An arginine sits between an aspartate and an alanine on one helical face of the bacterial transcriptional regulator SlyA, offering a binder both a positive charge and a long hydrocarbon stem. That face is the target of a 93-residue minibinder.

Target sequence: MPNIHDLRLSVTGGLVRIARQWRRASHHVLAGYGVSEACATPLLMIGRLGEGVRQRTLAEHVGIEGPSLVRLLDQLCSAGLAVRQDDPADGRAKTIWLTDNGRALRAQIETALISLRAEKLKGISAADLAATLRVFKAIELAAGQDRATDD

Starting binder: SKDEKAVKALIKIIEEMMKDKEISKNLDKKAAKEAISLARKAKTPQQFKFVKIFLKNLTILFKHAKKAEDKEEKNEYVNKLNQQIATLIKALR

Predicted structure:
Amino acid sequence: MPNIHDLRLSVTGGLVRIARQWRRASHHVLAGYGVSEACATPLLMIGRLGEGVRQRTLAEHVGIEGPSLVRLLDQLCSAGLAVRQDDPADGRAKTIWLTDNGRALRAQIETALISLRAEKLKGISAADLAATLRVFKAIELAAGQDRATDD
Amino acid sequence: SKDEKAVKALIKIIEEMMKDKEISKNLDKKAAKEAISLARKAKTPQQFKFVKIFLKNLTILFKHAKKAEDKEEKNEYVNKLNQQIATLIKALR
């Protein structure tokens, strides 16, 4: 019997709290593999985008500043998980590759996060998940339109 | 001996994947057989480390694939199994 105003309040009011709870759950899982959440994100993204991804492209998809990504990549390289290669044909591009150890660690943390999602979202239908994504999309689009409607 | 047990367990789980009626439909059987062949040849401490890592990963994903009642969900887990097997092959070469 919740009215539309109560539903909107509940959805928007919960976003920050639920994001924090999810981040804690994923952090706990990742800690078992000896990798920080900060380093895990670019490691997973290299696998998702493909090895050989340009450093600039990786920074964009991870959603952090270039210098911050450089520091995380330094950590991955020092740990023997990743390597950078210069692209002489492009002059300015660095491409990011995984070592065998890096690929194995990415596979471990990906599997652990797959399992976490399956467990935590057990019993939630594909229709409900899709509906949730529609709500996220609407909020994202509204945030992008705020400048256009100010006046 | 622990290393040998891990190799045997890895081979066994991959063989079980190939025998499962539903999972085997979309499993890359050529890659699965190659992974078994490479695992049998494992010699170095690093190769045994990878065998143990992927044994754990494949066990988890196979369990999820067997439990999934939805055909599309099951196929997504099988796609992940194929990806992990391909990564294992690269690691053991």

The arginine is R103, and the site runs along the target from D100 to around S115, met by the binder's fourth and fifth helices. Each trial mutates the best design so far, called the baseline. All structures and outcomes here are computed predictions, plausible but not confirmed by measurement.

## Trial 1: I53→A, F54→I

The binder's I53 rests on the target's Q108, and its F54 covers the target's A104 and A107. The binder with I53→A and F54→I is predicted to underperform the baseline. It has no reliable docked position. Both mutations shrink a hydrophobic side chain and may leave gaps, but their effects cannot be separated.

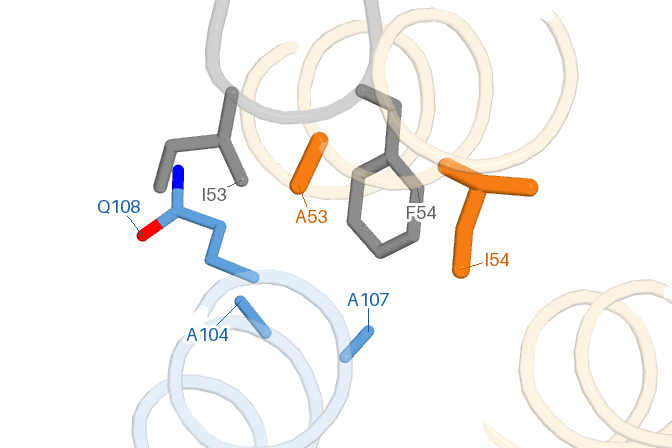
I53→A and F54→I, with old side chains in gray, new ones in orange, and target residues A104, A107 and Q108 in blue. In every panel, a dashed line is a polar contact in that particular model; only those that persist from model to model count as bonds in the text.

## Trial 2: N57→V

The binder's N57 lies against the target's T111. With N57→V, the binder may well bind the target far more avidly, by prediction, and it becomes the baseline.

V57 settles on the target's A107 and Q108. Elsewhere, binder K49 gains a hydrogen bond to target N101, binder L61 leaves target I114, and binder Q84 loses its hydrogen bond to target T111. Valine probably suits this spot because it is compact and nonpolar, covering an alanine without burying an amide.

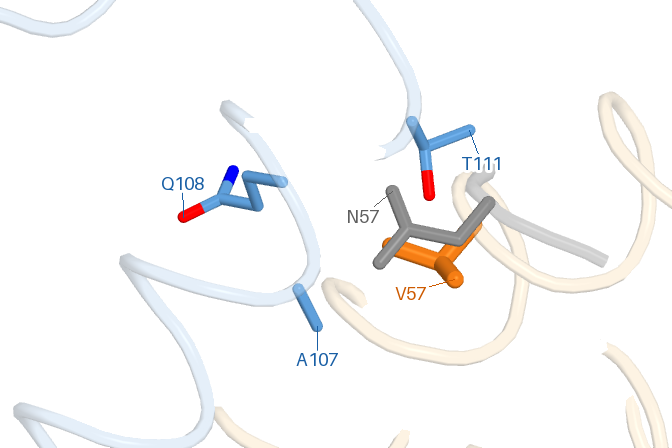
N57→V beside target residues A107, Q108 and T111.

## Trial 3: K56→M, V57→H, T87→D

In the binder, K56 has no lasting contact, V57 meets target A107 and Q108, and T87 leans on target R103. As far as predicted binding goes, these mutations are highly detrimental. No dependable complex emerges. Histidine may be too large for valine's place, though the other changes could contribute.

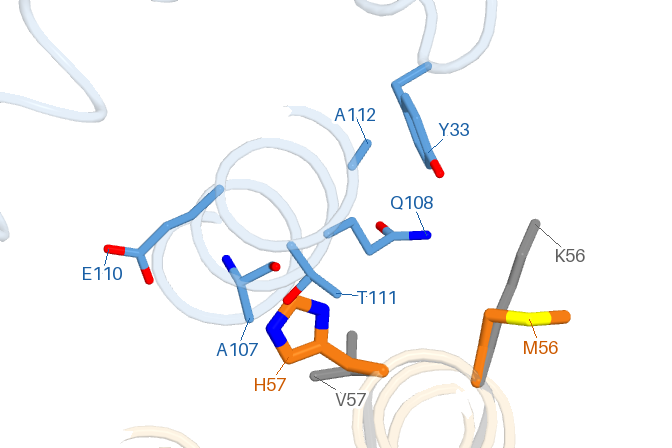
V57→H and K56→M, laid onto the earlier design's pose, near target residues including Y33, A107, Q108 and T111.

## Trial 4: K80→Q

The binder's K80 forms a salt bridge with the target's E110 and lies across its I114. The binder with K80→Q is expected to bind less well than the baseline. Glutamine keeps the I114 contact but loses the salt bridge, suggesting that the charge helps when nothing compensates for its removal.

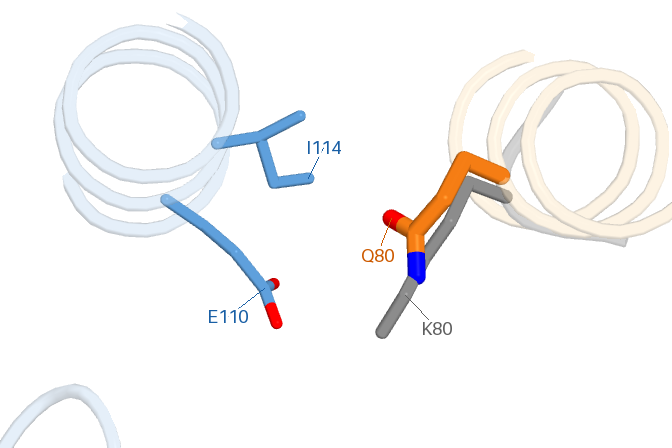
K80→Q with target residues E110 and I114.

## Trial 5: V57→N, K80→H

These mutations replace the valine on target A107 and Q108 and the lysine on target E110 and I114. With both, the modelled binder may well bind far less avidly. Its placement is uncertain. Undoing the valuable N57→V is a likely cause, so little can be concluded about the histidine.

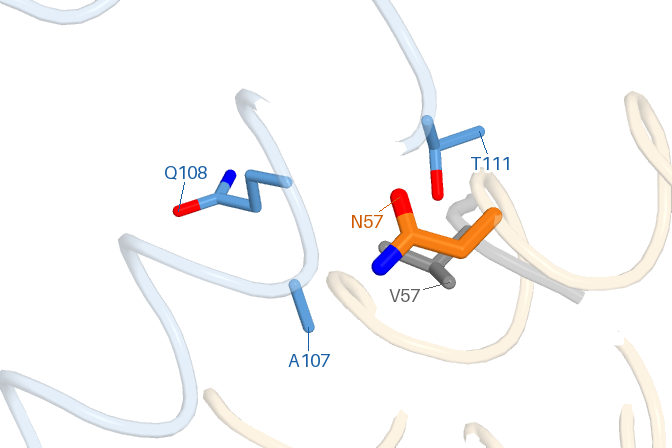
V57→N near target residues A107, Q108 and T111.

## Trial 6: K49→M, F54→Y

Binder K49 hydrogen-bonds to target N101, while binder F54 covers target A104 and A107. For computed binding, this pair is roughly neutral, and the baseline stays.

M49 only grazes N101, and the binder's Q46 also loses its hydrogen bond there. Y54 keeps A104 but not A107. The bonds to N101 seem dispensable, and another aromatic ring appears acceptable at position 54.

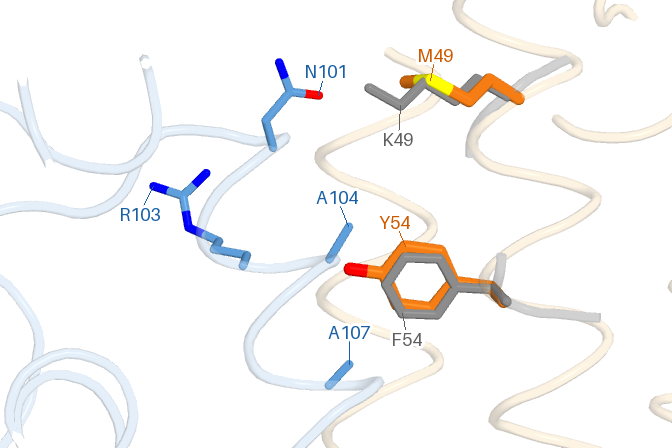
F54→Y and K49→M with target residues N101, R103, A104 and A107.

## Trial 7: F50→R

The binder's F50 spreads over the target's D100, N101 and A104. The binder with F50→R falls far short of the baseline in predicted binding. It finds no convincing position, even with an aspartate available for pairing. This patch probably rewards a broad hydrophobic ring, and the target's nearby R103 may repel another arginine.

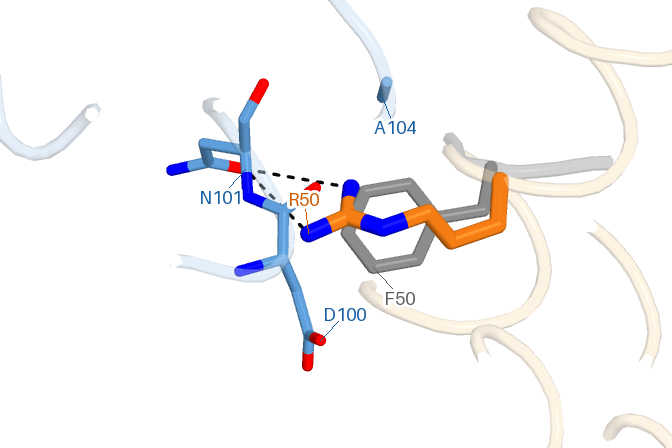
F50→R with target residues D100, N101 and A104.

## Trial 8: Q46→T, L61→S, Q84→I

On the binder, Q46 hydrogen-bonds to target N101, L61 touches target T111, and Q84 touches target A107. With these mutations, the binder is expected to bind much less avidly. Its contacts cannot be assigned reliably. Trading leucine for a small, polar serine plausibly removes useful packing, but no single mutation can be blamed.

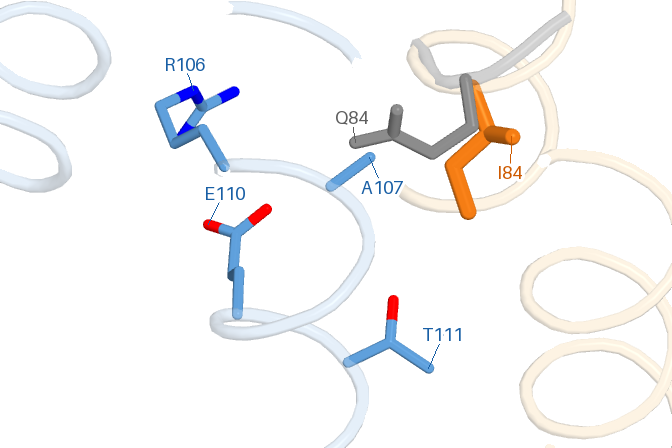
Q84→I, superimposed on the earlier design's pose, with target residues R106, A107, E110 and T111.

## Trial 9: F54→I, L61→N

The binder's F54 sits over target A104 and A107, and its L61 against target T111. As far as modelled binding goes, the pair is strongly detrimental. The docking is unresolved. Isoleucine may lack the ring's reach, while asparagine puts a polar group where leucine offers hydrocarbon.

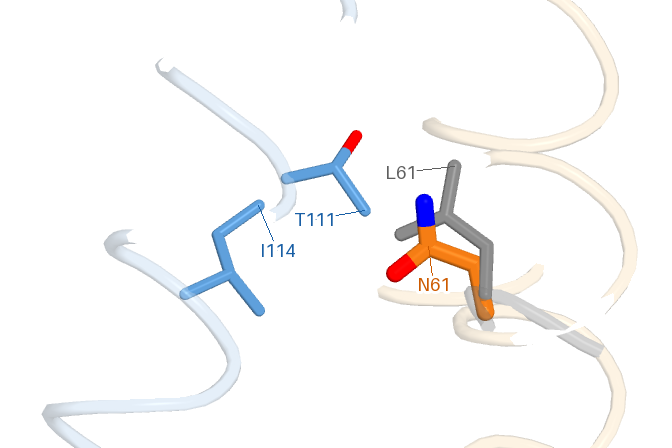
L61→N, placed on the earlier design's pose, with target residues T111 and I114.

## Trial 10: V57→Q, K80→N

Binder V57 contacts target A107 and Q108, and binder K80 contacts target E110 and I114. The binder with amides at both positions is predicted to underperform the baseline badly. No trustworthy arrangement results. Glutamine likely brings unwanted length and polarity to position 57, and losing lysine's charge may add to the cost.

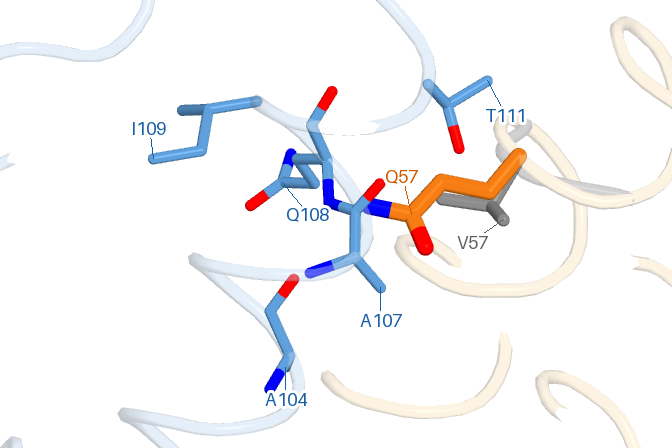
V57→Q, laid onto the earlier design's pose, among target residues including A107, Q108 and T111.

## Trial 11: F50→R, V57→L, K90→N

The binder's F50 covers target D100, N101 and A104, its V57 meets target A107 and Q108, and its K90 lies against the similarly charged target R103. With all three mutated, the computed design may well bind far less avidly. It cannot be placed with confidence. F50→R is very damaging alone, so this says little about leucine at position 57.

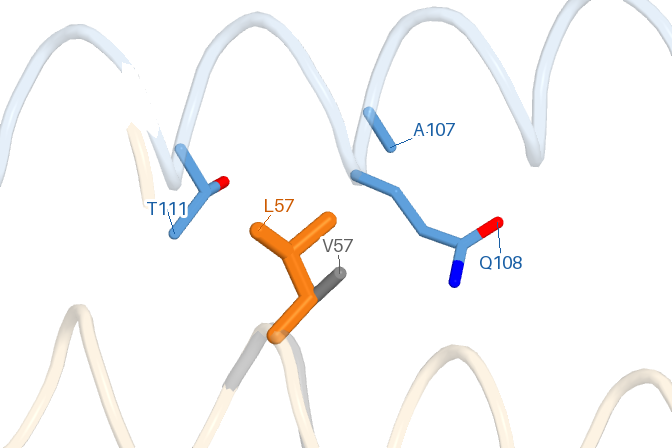
V57→L, overlaid on the earlier design's pose, with target residues A107, Q108 and T111.

## Trial 12: A91→H

The binder's A91 just brushes the target's D100. For predicted binding, A91→H is severely detrimental. There is no reliable complex to inspect, but a rigid ring may not fit here. A light contact need not mean there is much spare room.

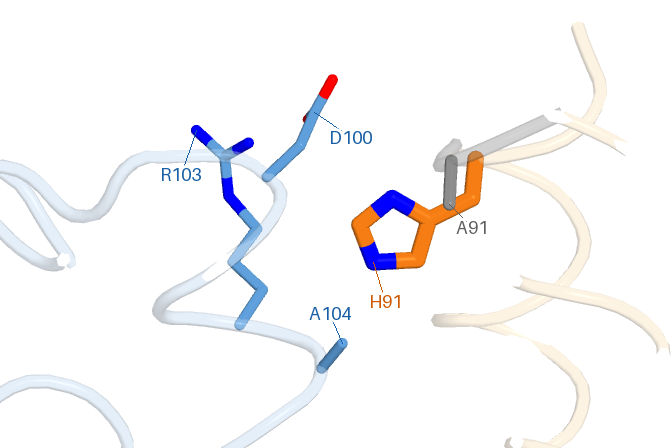
A91→H near target residues D100, R103 and A104.

## Trial 13: S37→K, K80→Y, Q83→E

The binder's S37, on its third helix, and Q83, on its fifth, have no consistent target contact, while its K80 engages target E110 and I114. The binder with these mutations about matches the baseline in predicted affinity and is not kept.

K37 stays out of contact, Y80 rests on I114, and E83 forms a salt bridge with the target's R106. That bridge, or the ring's packing, may offset the lost pairing with E110.

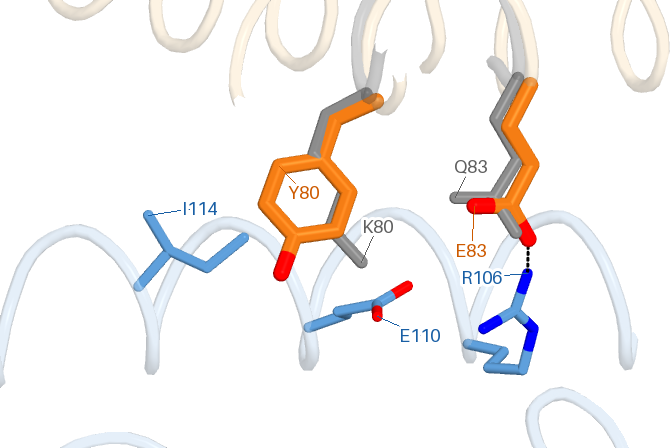
K80→Y and Q83→E with target residues R106, E110 and I114.

## Trial 14: I60→T, K90→R

Binder I60 touches target T111, and binder K90 runs alongside target R103. With I60→T and K90→R, the modelled binder may well bind more avidly, and both join V57 in the baseline.

T60 still touches T111, and R90 still lies against R103 despite their like charges. The contacts do not explain the gain or show which mutation supplies it.

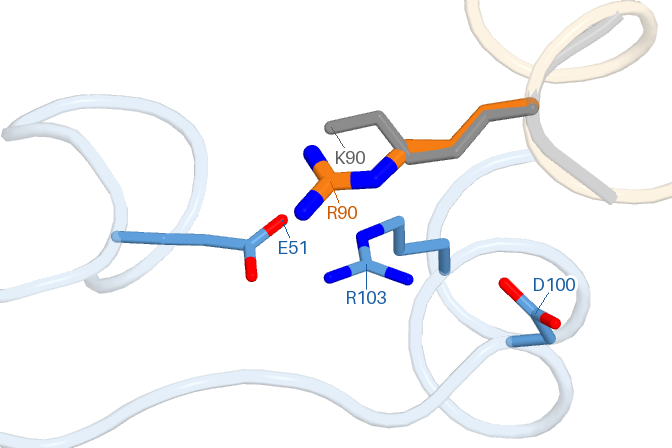
K90→R with target residues E51, D100 and R103.

## Trial 15: F50→H

In the new baseline, F50 still covers the target's D100, N101 and A104. As far as computed binding goes, F50→H is detrimental. H50 keeps D100 and hydrogen-bonds to N101 but loses A104. The new bond apparently does not repay the loss of hydrophobic cover.

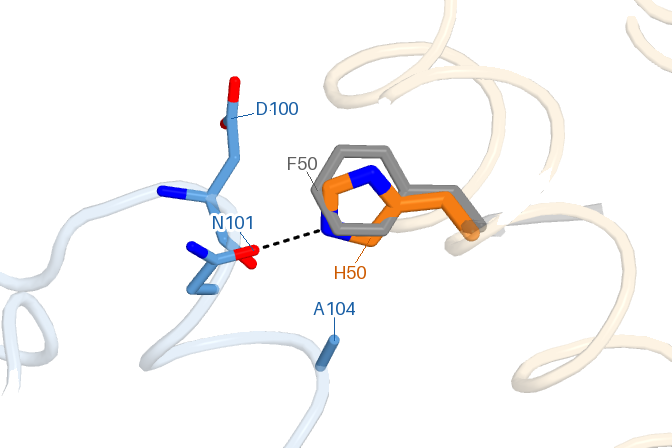
F50→H beside target residues D100, N101 and A104.

## Trial 16: Q46→R, F50→L, K80→E

The binder's Q46 now only skims target N101, its F50 covers target D100, N101 and A104, and its K80 meets target E110 and I114. The binder with these mutations is predicted to trail the baseline by a wide margin.

R46 gains a salt bridge with D100, and binder L61 reaches I114. However, L50 hardly meets D100 and A104, binder K49 loses its bond to N101, and E80 keeps only I114. Poorer packing at position 50 and an acid near E110 probably outweigh the additions.

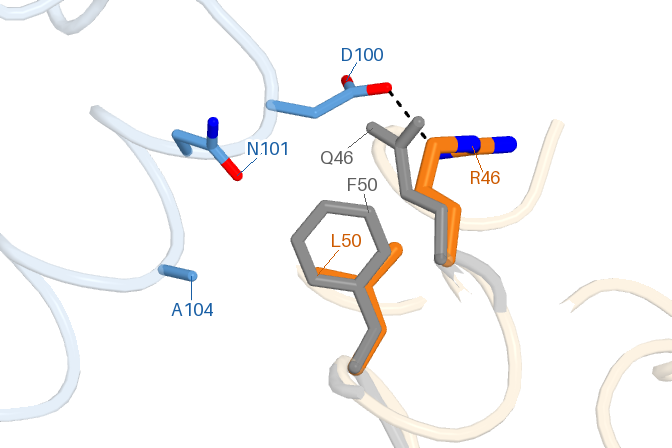
F50→L and Q46→R with target residues D100, N101 and A104.

## Trial 17: K49→L, L61→N, K80→V

In the binder, K49 bonds to target N101, L61 touches target T111, and K80 engages target E110 and I114. With these replaced, the binder is expected to bind far less avidly. No clear binding mode remains. This fits the other losses involving a polar residue at position 61, although none isolates that change.

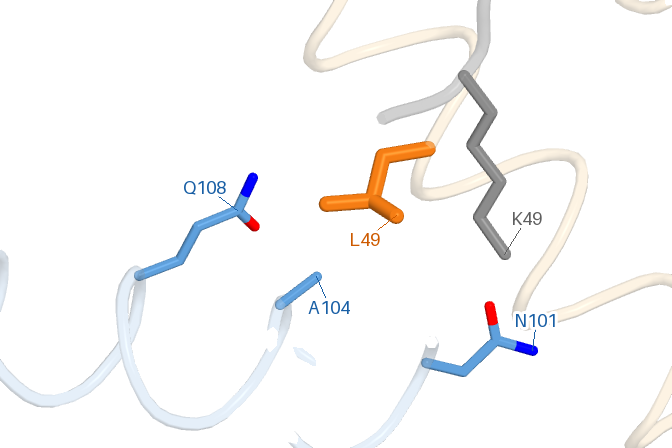
K49→L near target residues N101, A104 and Q108.

## Trial 18: K80→H, Q83→E, A91→V

Binder K80 pairs with target E110 and rests on target I114, binder Q83 has no regular partner, and binder A91 grazes target D100. For predicted binding, the combination is beneficial, and it becomes the baseline.

H80 gives up the salt bridge but stays on I114, now joined by the binder's L61 and Y77. V91 sits against the target's D100 and R103. E83 lies near E110, a potentially repulsive pairing. Added packing at both ends of the site may outweigh the poorer electrostatics, though the credit belongs to the set.

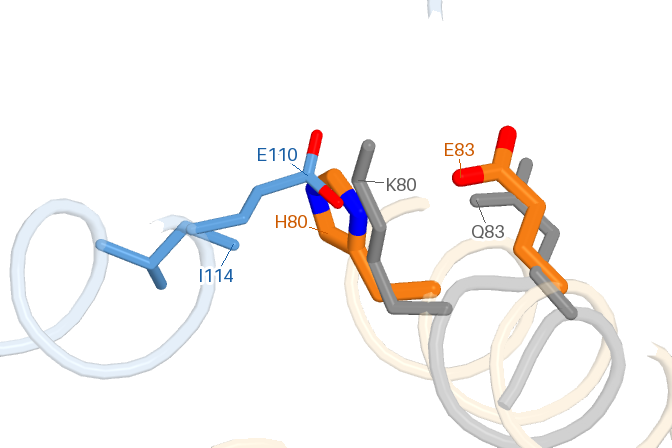
K80→H and Q83→E with target residues E110 and I114.

## What SlyA wants from a binder

The best design carries N57→V, I60→T, K80→H, Q83→E, K90→R and A91→V. It is predicted to bind far better than the starting binder, with a confidently modelled interface.

Final binder: SKDEKAVKALIKIIEEMMKDKEISKNLDKKAAKEAISLARKAKTPQQFKFVKIFLKVLTTLFKHAKKAEDKEEKNEYVNHLNEQIATLIRVLR

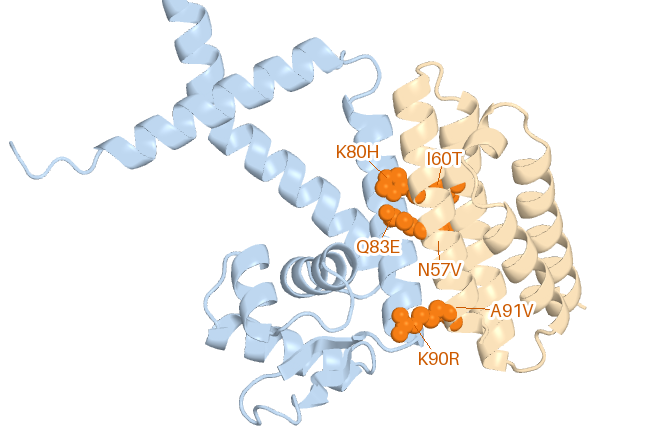
The final complex, with the target in pale blue, the binder in pale orange, and side chains that differ from the start as orange spheres.

The predictions favor hydrophobic cover over the target's A104, A107 and Q108. On the binder, that means phenylalanine at 50, probably isoleucine at 53 and an aromatic ring at 54, and a compact, nonpolar valine at 57, the clearest single gain. Farther along, the binder's T60 and L61 meet target T111, its L61, Y77 and H80 gather around target I114, and its H64 hydrogen-bonds to target S115.

Around the target's R103, the favored design packs T87, R90 and V91, with R90 also forming a salt bridge to target E51. Charge pairing seems negotiable: the bridge from binder position 80 to target E110 is costly to remove alone, yet expendable alongside other changes.

The predictions argue against arginine or histidine at binder position 50, asparagine at 57 and histidine at 91. Less directly, they discourage larger polar residues at 57, polar replacements for L61, and shrinking 53 and 54 together. They favor preserving close nonpolar packing over trading it for a new hydrogen bond or salt bridge.